Reading a helical surface: a small binder against a DinB-like protein

The target is a DinB-like domain-containing protein from Acidobacteriota, and the part of it covered here is mostly helical. One stretch offers greasy side chains, including two phenylalanines. Nearby lie acidic residues, a histidine, a lysine and a short loop with a tryptophan. A binder for this surface has to bury oil and answer charge at once. The binding effects described below are computed from predicted structures; nothing was measured.

Target sequence: MKKILTQFGACALAVALVAPWAQAQTAKFQSAFGEDAGTLSKKFTGLARVMAGKYDWKPGQGVRSVSDVFNFIVTENGMLAGVLSGTPNTGGQRAPITDPGKLQEALKTSYASLQKAITTLSDSDLQTHVKLFGEDMTKQDAVMLILEDQHEHLGQSIAYARTNGVVPPWSK

The binder is a 63-residue minibinder, and its first helix does most of the work. In the starting model, M1, in the loop before that helix, covered the target's K28, F29, A32 and F33. Further along came E5, Y8, L9 and F12, with K4 and K11 pairing with the target's acidic D141 and E148. At the far end, D16 met H151, Y19 met G155, and D20 reached K43 and W170.

Starting binder sequence: MSIKEEAYLLKFKTQDKAYDASTLEEFEKHHKYFEKVKKLLKKLIKGDKSVIPEIKKILKEIS

Backbone model:
């Protein structure tokens, strides 16, 4: 009365290896570039706050003033959000905003609209073609092009602030 | 996300860190990375996939 167990049970443990990039799928284009737009929103809005009283300043003739840059950002945000959603120019700037409180609000609101437009894109939408500045491109490329331009203008706005003895609120 | 998209975000990060630098040493460190990523991304956009290993190396160094 003792059972013969000669089986080494070969446990075929099917280890489903998930590739590291598959686990990083939560870092989608829409999430990552929506987050980048959110970072730009905080930085430009913060600069618009601390640069109140300097809005007319510019480094020379033929260039944008402090508030001209911020107003351009509001316009760019509305234009891109409209292009992405298929509702053109719904967030567009008609006249320059000169009041610091209204300009800060316009920056926050235009970035919120842009973030919503980016984060609600489906994966198939990323490859949809649009026109931006008369150029044919994908929605994905339009996002990258505009945010690239805004990071350049962020550098411009930081230099404007520091030239006027103003430290950006996230900096030292 | 594709390597192109990651390279754009890496470019933005290094660019903004250079803009935010409070010392010349800190600026030169981040600006060197920014200029390198900008050059590599330009080649990648033109179809040069040989730059991908260097982009991945910088992504690891900065992350």
């Amino acid at each position: 009365m003792k059972k013969i167990l000669t089986q080494f049970g070969a446990c075929a443990l099917a280890v489903a290896l998930v590739a590291p990039w598959a686990q990083a799928q939560t870092a989608k284009f829409q999430s990552a570039f929506g987050e980048d737009a959110g970072t730009l929103s905080k930085k430009f809005t913060g600069l618009a706050r601390v640069m109140a009283g300097k809005y007319d300043w510019k480094p020379g003739q033929g260039v944008r003033s402090v508030s001209d840059v911020f107003n351009f950002i509001v316009t760019e945000n509305g234009m891109l959000a409209g292009v992405l959603s298929g509702t053109p120019n719904t967030g567009g700037q008609r006249a320059p905003i000169t009041d610091p409180g209204k300009l800060q609000e316009a920056l926050k609101t235009s970035y919120a609209s842009l973030q919503k437009a980016i984060t609600t894109l489906s994966d198939s939408d990323l490859q949809t073609h649009v026109k931006l500045f008369g150029e044919d491109m994908t929605k994905q490329d339009a996002v990258m092009l505009i945010l690239e331009d805004q990071h350049e203008h962020l550098g411009q706005s930081i230099a404007y602030a520091r030239t006027n003895g103003v430290v950006p609120p996230w900096s030292k | 996300m594709s390597i192109k998209e990651e390279a754009y975000l890496l470019k933005f990060k290094t660019q903004d860190k250079a803009y935010d630098a409070s010392t010349l040493e800190e600026f030169e460190k981040h600006h060197k990375y920014f200029e390198k990523v900008k050059k590599l991304l330009k080649k990648l956009i033109k179809g040069d996939k040989s730059v991908i290993p260097e982009i991945k190396k910088i992504l690891k160094e900065i992350s």

Each variant below changes the reference, meaning the best design so far. A variant predicted to bind better becomes the new reference; any other is dropped.

The first variant combined E to D at position 5 with Y to D at position 8. On the binder's first helix, E5 lay against the target's F29, F33, Q140 and M144 and hydrogen-bonded to Q140, while Y8 rested on M144. The model predicts that the pair greatly weakens binding to the target. It found no trustworthy placement, so there are no new contacts to read. A likely factor is the small, charged aspartate at position 8, a poor substitute for an aromatic ring beside a methionine. The reference stayed as it was.

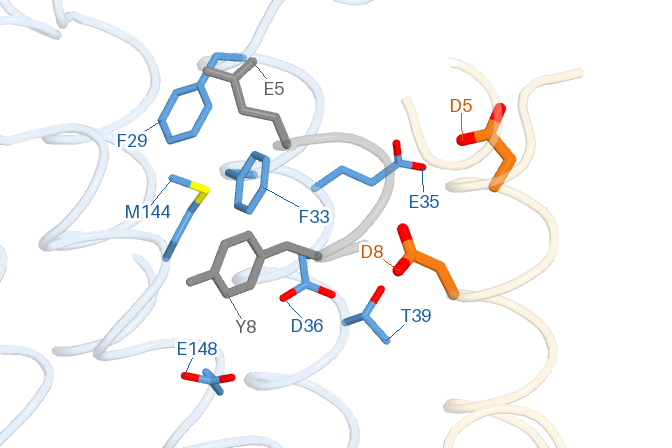
E5D and Y8D, with the old side chains in gray, the new ones in orange and target residues including F29, F33 and M144 in blue, the variant laid onto the earlier design's pose. Only one of the repeated predictions is pictured each time, with dashes for its possible hydrogen bonds; the text goes by what most predictions agree on, which may be fewer bonds.

Next came Y to L at position 8 with L to F at position 9. Y8 covered the target's M144, and its neighbor L9 sat against F33 and D36. Variant Y8L, L9F -> predicted affinity loss, and a large one. Again no reliable pose emerged. Both new residues are greasy, so lost oiliness is not the obvious explanation; the altered sizes and shapes may have fitted poorly. Neither replacement was kept.

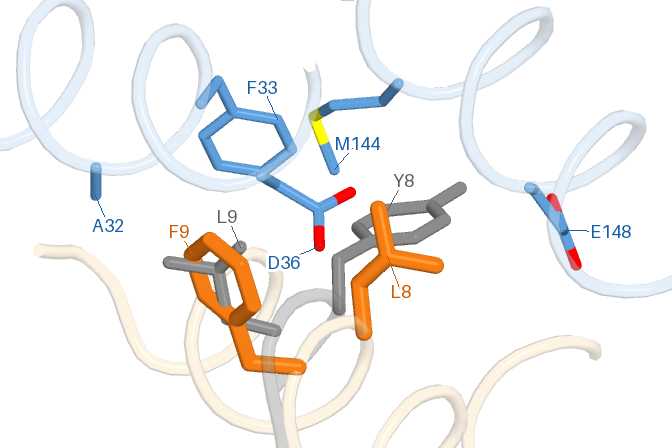
Y8L and L9F, shown with target residues A32, F33, D36, M144 and E148.

Another variant paired M to R at position 1 with Q to R at position 15. M1 nestled among the target's K28, F29, A32 and F33, and Q15 touched H151 from the middle of the helix. From what the model says, M1R with Q15R likely diminishes binding severely. The interface could not be placed with confidence. At position 1, a charged arginine probably suits a greasy patch beside a lysine less well than methionine does. The reference was unchanged.

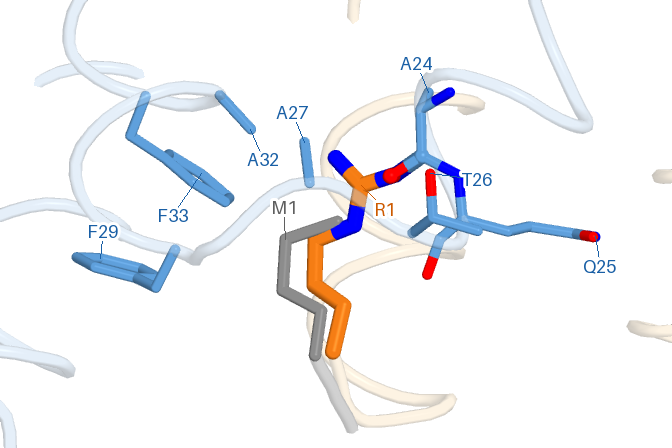
M1R near target residues Q25, A27, F29, A32 and F33.

E to I at position 5 was then combined with F to N at position 12. E5 had its packing and its hydrogen bond to the target's Q140; F12 spread over D36, L147, E148 and H151. Against the target, the E5I, F12N form is predicted to perform far worse than the running best. No dependable pose was available. Asparagine is smaller and more polar than phenylalanine, so it plausibly gives up much of the burial around L147, though the two effects cannot be separated. Both replacements were dropped.

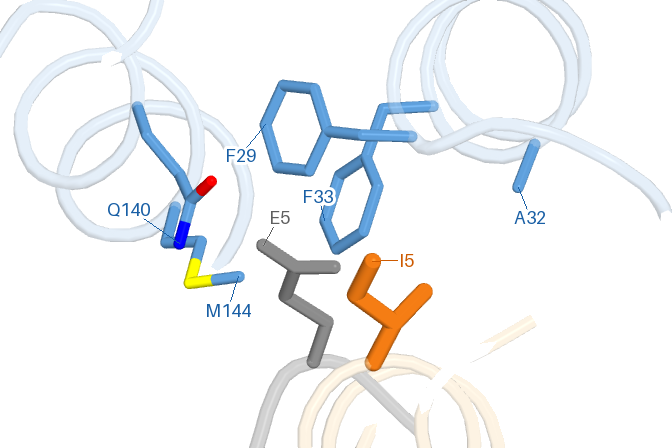
E5I beside target residues F29, A32, F33, Q140 and M144.

E to I at position 5 returned, this time with K to R at position 11. The glutamate's contacts were as before, and K11 formed a salt bridge with the target's E148. Carrying E5I and K11R, the binder is expected to attach much less firmly. This time the contacts could be read. I5 rested on K28, F29 and F33, but the hydrogen bond to Q140 was gone. R11 kept the salt bridge to E148 and also packed on it. F12 gained F33 and D20 gained a hydrogen bond to S171, while M1 let go of F29 and F33 and K4 lost its salt bridge with D141. Isoleucine's inability to replace the hydrogen bond is a probable part of the cost. The variant was not carried forward.

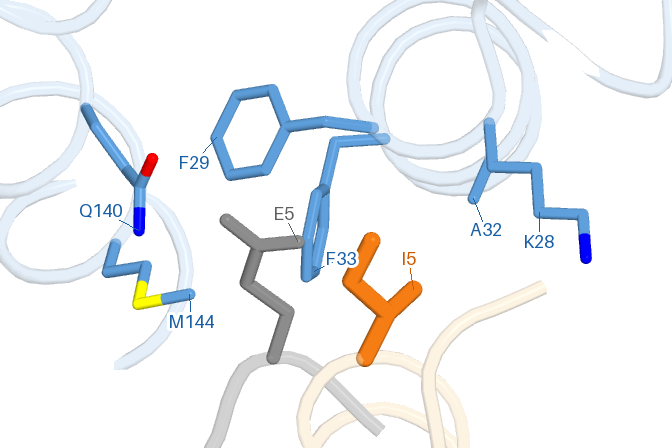
E5I against target residues K28, F29, F33, Q140 and M144.

The next pair was E to F at position 5 and Y to W at position 8. E5 combined greasy packing with a polar contact to the target's Q140, and Y8 lay on M144. As far as binding the target goes, the pair is predicted to be strongly detrimental. F5 still covered F29, F33 and Q140, and W8 still covered M144. The hydrogen bond to Q140 disappeared, however, as did M1's contacts with F29 and F33 and K4's salt bridge with D141. Phenylalanine brings bulk but no polar group, which may explain part of the loss. The reference held.

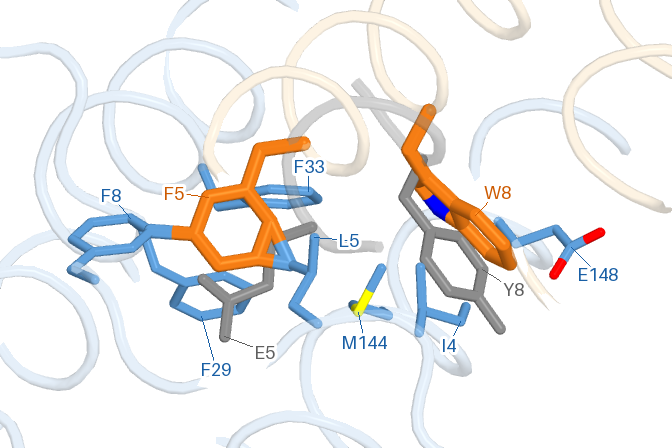
E5F and Y8W, shown with target residues including F29, F33, M144 and E148.

M to E at position 1 was joined with E to I at position 5. M1 covered the target's K28, F29, A32 and F33; E5 lay on F29, F33, Q140 and M144 and hydrogen-bonded to Q140. The model predicts that these replacements greatly weaken binding to the target. E1 only brushed Q140, and I5 kept just F29 and F33. F12 picked up F33, but D16 lost its packing on H151. A charged glutamate is a poor match for the greasy patch that methionine had filled, which probably contributed. Both changes were discarded.

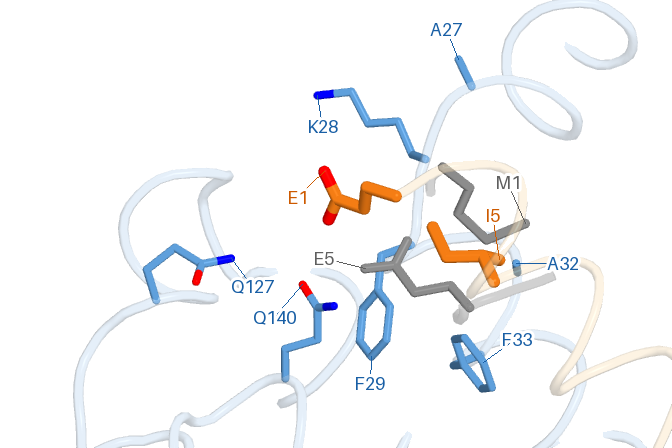
M1E and E5I, shown with target residues including K28, F29, A32, F33 and Q140.

Two polar positions changed next: K to H at position 4 and D to Q at position 16. K4 paired with the target's D141, and D16 both hydrogen-bonded to H151 and packed on it. Variant K4H, D16Q -> predicted affinity loss, again large. No pose was firm enough to show what replaced those contacts. Histidine is less reliably charged than lysine and glutamine carries no charge, so weaker electrostatic pairing is a reasonable guess. Neither residue was adopted.

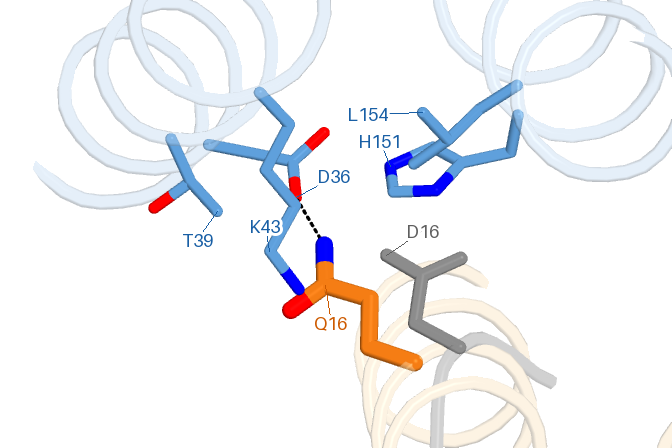
D16Q near target residues D36, K43, H151 and L154.

L to A at position 9 came with K to P at position 11. L9 filled space against the target's F33 and D36, and K11 held its salt bridge with E148. From what the model says, L9A with K11P likely diminishes binding by a wide margin. The placement was too uncertain to interpret. Alanine offers less greasy surface, and proline has no charge and tends to disrupt helices, so either could be to blame. The reference stood.

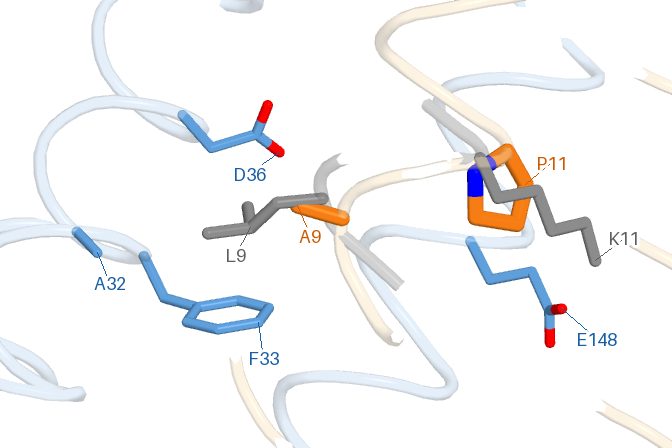
L9A and K11P near target residues A32, F33, D36 and E148, the variant laid onto the earlier design's pose.

K to R at position 11 and D to E at position 16 made a gentler pair, since each preserves the charge. K11 faced the target's E148, and D16 faced H151. Against the target, the K11R, D16E form is predicted to perform far worse than the running best. With no confident arrangement to inspect, the contacts do not explain the result. Matching charge was evidently not enough in the model, and the longer side chains may matter. The original lysine and aspartate remained.

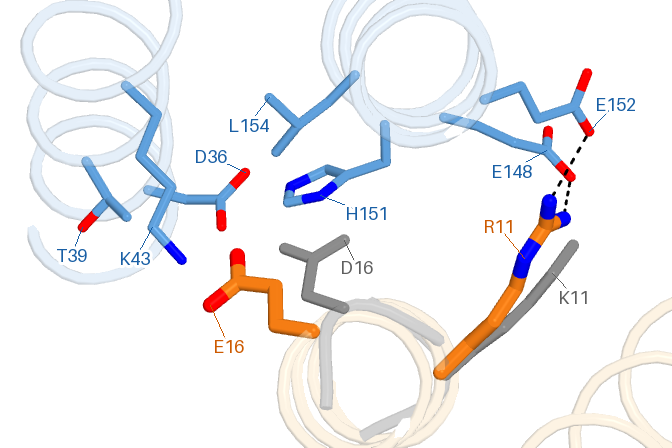
K11R and D16E, shown with target residues including K43, E148, H151 and E152.

Q to H at position 15 was combined with K to N at position 60. Q15 packed on the target's H151, whereas K60, on the third helix, had no steady contact with the target. Carrying Q15H and K60N, the binder is expected to attach more firmly. H15 itself only grazed H151, E152 and G155, and N60 still made no steady contact. Elsewhere, F12 gained F33 and D20 gained a hydrogen bond to S171 while losing its salt bridge with K43. The extra aromatic contact between F12 and F33 may help, but neither replacement can be credited alone. Both were carried forward, giving a new reference.

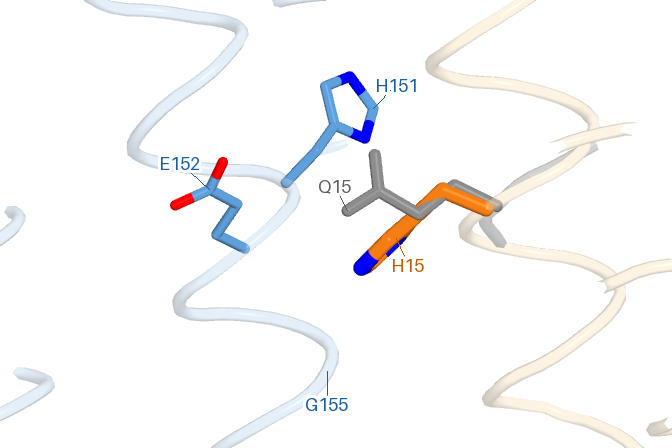
Q15H beside target residues H151, E152 and G155.

On that new reference, Y to S at position 8 was tried with A to Y at position 21. Y8 sat on the target's M144, while A21, in the loop after the first helix, lightly touched R162. As far as binding the target goes, the pair is predicted to be strongly detrimental. The pose was not reliable enough to list new contacts. Serine is small and polar, so it probably leaves M144 poorly covered; the part played by Y21 is unknown. The reference was retained.

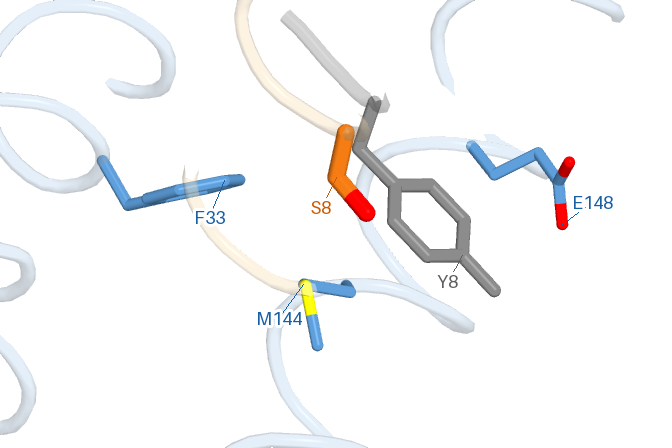
Y8S near target residues F33, M144 and E148, the variant laid onto the earlier design's pose.

E to G at position 5 was paired with D to V at position 16. E5 provided packing and the hydrogen bond to the target's Q140, and D16 hydrogen-bonded to H151. The model predicts that the two together greatly weaken binding to the target. G5 merely skimmed F33 and M144, and V16 lightly touched K43, H151 and L154. M1 gained A27, K4 gained packing on M144 and Y8 gained E148, but F12 lost F33 and D20 lost its hydrogen bond to S171. Neither new side chain can form the hydrogen bond it displaced, a likely source of the deficit. Both were rejected.

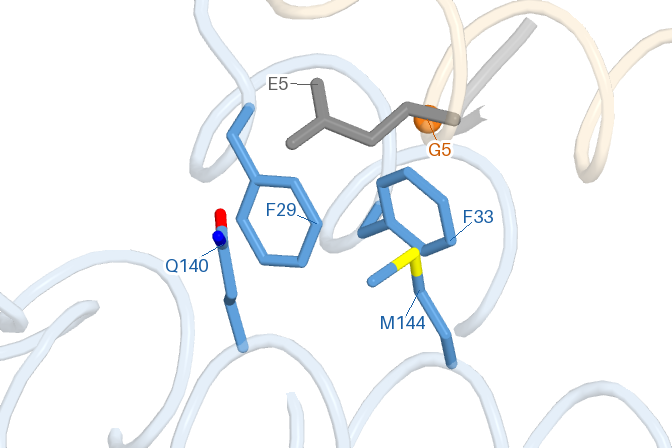
E5G near target residues F29, F33, Q140 and M144.

L to F at position 9 reappeared, now with A to P at position 21. L9 packed against the target's F33 and D36, and A21 made slight contact with R162. Variant L9F, A21P -> predicted affinity loss, a large one. No settled pose came with it. Phenylalanine may be too bulky for the space leucine occupied, though proline in the loop could equally have caused trouble. The reference did not change.

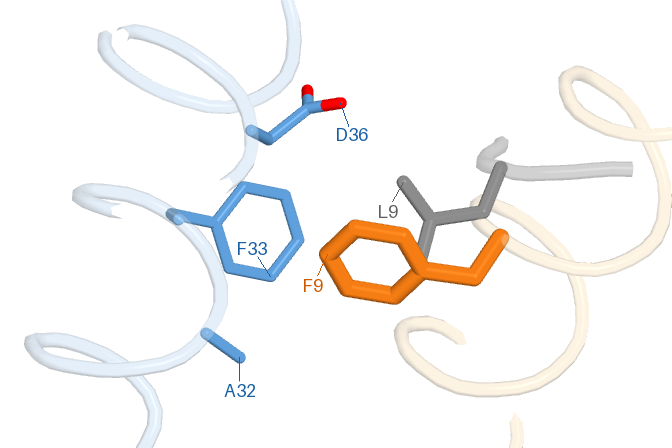
L9F near target residues A32, F33 and D36.

Y to P at position 8 was then tested with D to E at position 16. Y8 covered the target's M144, and D16 engaged H151 through a hydrogen bond and packing. From what the model says, Y8P with D16E likely diminishes binding severely. The interface could not be placed confidently. Proline both removes the aromatic ring and tends to break a helix, a plausible cause, but E16 may have added to it. Tyrosine and aspartate stayed.

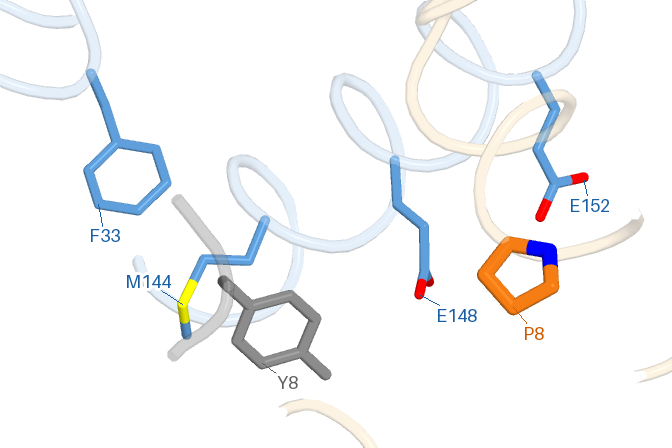
Y8P near target residues F33, M144, E148 and E152, the variant laid onto the earlier design's pose.

Y to V at position 8 was joined by S to A at position 22. The tyrosine rested on the target's M144, and S22, in the loop, just reached R162. Against the target, the Y8V, S22A form is predicted to perform far worse than the running best. New contacts could not be assigned with any confidence. Valine is greasy but much smaller than tyrosine, so reduced coverage is a fair inference. Neither replacement advanced.

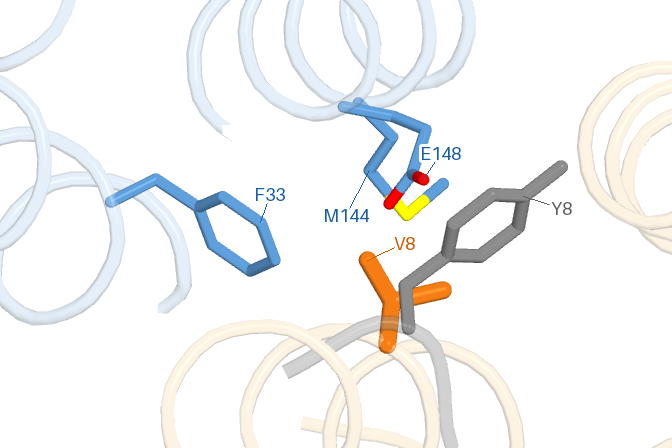
Y8V near target residues F33, M144 and E148.

E to M at position 6 came with Y to S at position 19. E6 had no steady contact with the target, while Y19, near the end of the first helix, lightly touched G155 and I158. Carrying E6M and Y19S, the binder is expected to attach much less firmly. M6 gained packing on Q25 and S19 still touched G155 and I158, but the pose shifted and F12 lost F33. Serine's smaller surface could have loosened that end of the helix, although the contacts do not settle the cause. The reference was kept.

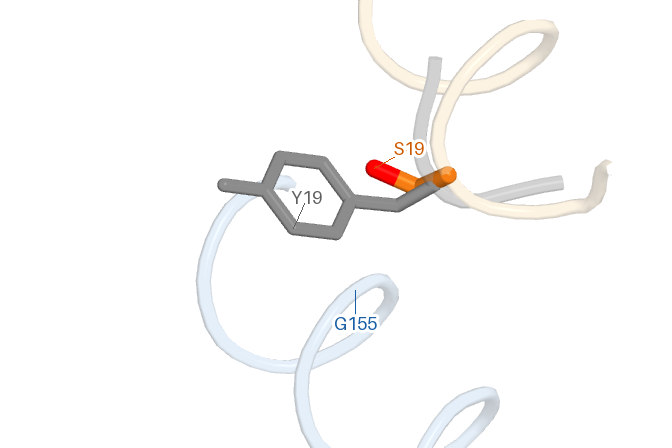
Y19S beside target residue G155.

Two neighboring glutamates changed together: E to Q at position 5 and E to Q at position 6. E5 packed on the target's F29, F33, Q140 and M144 and hydrogen-bonded to Q140; E6 made no steady contact. As far as binding the target goes, the pair is predicted to be beneficial. Q5 kept F29, F33 and M144 along with the hydrogen bond to Q140, and Q6 now packed on Q25. Glutamine has nearly the size of glutamate but no charge, which probably suits this mix of greasy and neutral polar residues. Credit belongs to the pair, and both replacements entered the new reference.

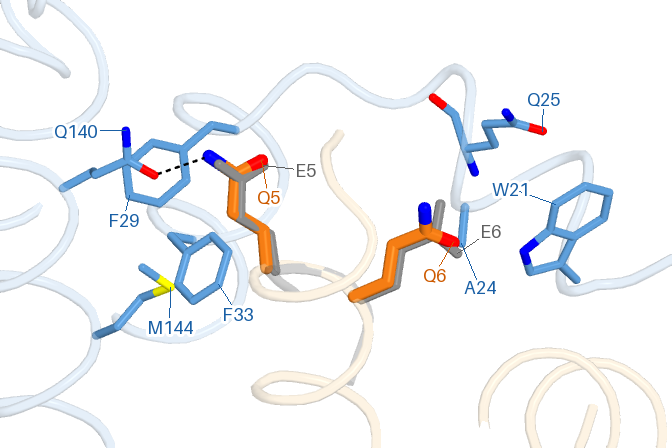
E5Q and E6Q, shown with target residues including Q25, F29, F33, Q140 and M144.

From there, Q to I at position 5 was combined with I to V at position 62. Q5 had both its packing and its hydrogen bond to the target's Q140, while I62, in the loop near the binder's end, had no steady contact. The model predicts that this pair greatly weakens binding to the target. I5 kept F29 and F33 but lost M144 and the hydrogen bond. M1 also lost its backbone hydrogen bond with A27 and its packing on F29 and F33. V62 remained without steady contact, so Q5I is the likelier cause, probably through the missing polar group. The reference kept Q5 and I62.

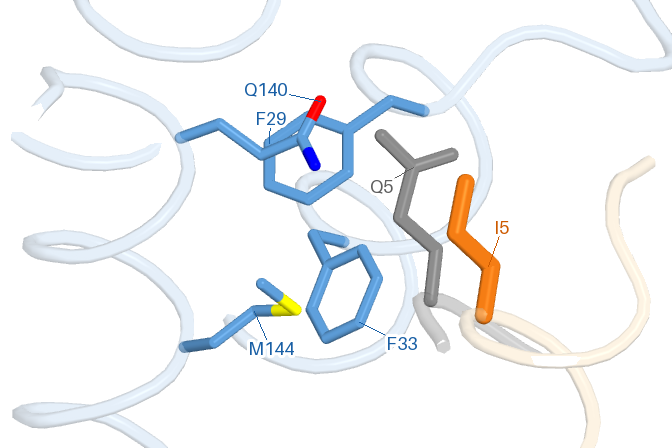
Q5I near target residues F29, F33, Q140 and M144.

The overall best design is therefore the start plus four replacements: E5Q, E6Q, Q15H and K60N. It is predicted to bind better than the starting design.

Final binder sequence: MSIKQQAYLLKFKTHDKAYDASTLEEFEKHHKYFEKVKKLLKKLIKGDKSVIPEIKKILNEIS

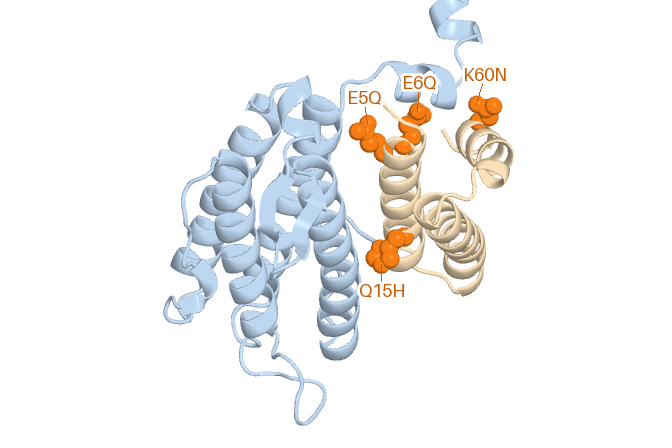
The whole final complex, with the target in pale blue, the binder in pale orange and the side chains that differ from the start as orange spheres.

What does this target want from a binder? The predictions favor a first helix that is greasy along the target's F29, F33 and M144, with polar groups placed exactly where partners wait. Position 1 favors methionine; both charged substitutes came with large losses. Position 5 favors a side chain that can pack and also hydrogen-bond to Q140. Glutamine fits best so far, and purely greasy residues or glycine were poor choices in every pairing tried. Position 6 can carry glutamine, which reaches Q25.

Tyrosine is favored at position 8, since smaller, charged, greasy and even larger aromatic substitutes all appeared in losing pairs. Leucine looks right at position 9, where both alanine and phenylalanine fared badly, and phenylalanine at position 12 covers L147 and H151. For charge, the modelled contacts support lysine at positions 4 and 11, facing D141 and E148, and aspartate at positions 16 and 20, facing H151 and K43. Swapping like charge for like at positions 11 and 16 was no safe shortcut.

These lessons carry a caveat: every variant changed two positions, so the case is firmest where different partners gave the same result, as at positions 5 and 8. The gains that came with H15 and N60 remain only partly explained. What the predictions advise avoiding is charge on the greasy patch, proline within the first helix, and oil where Q140 expects a polar partner.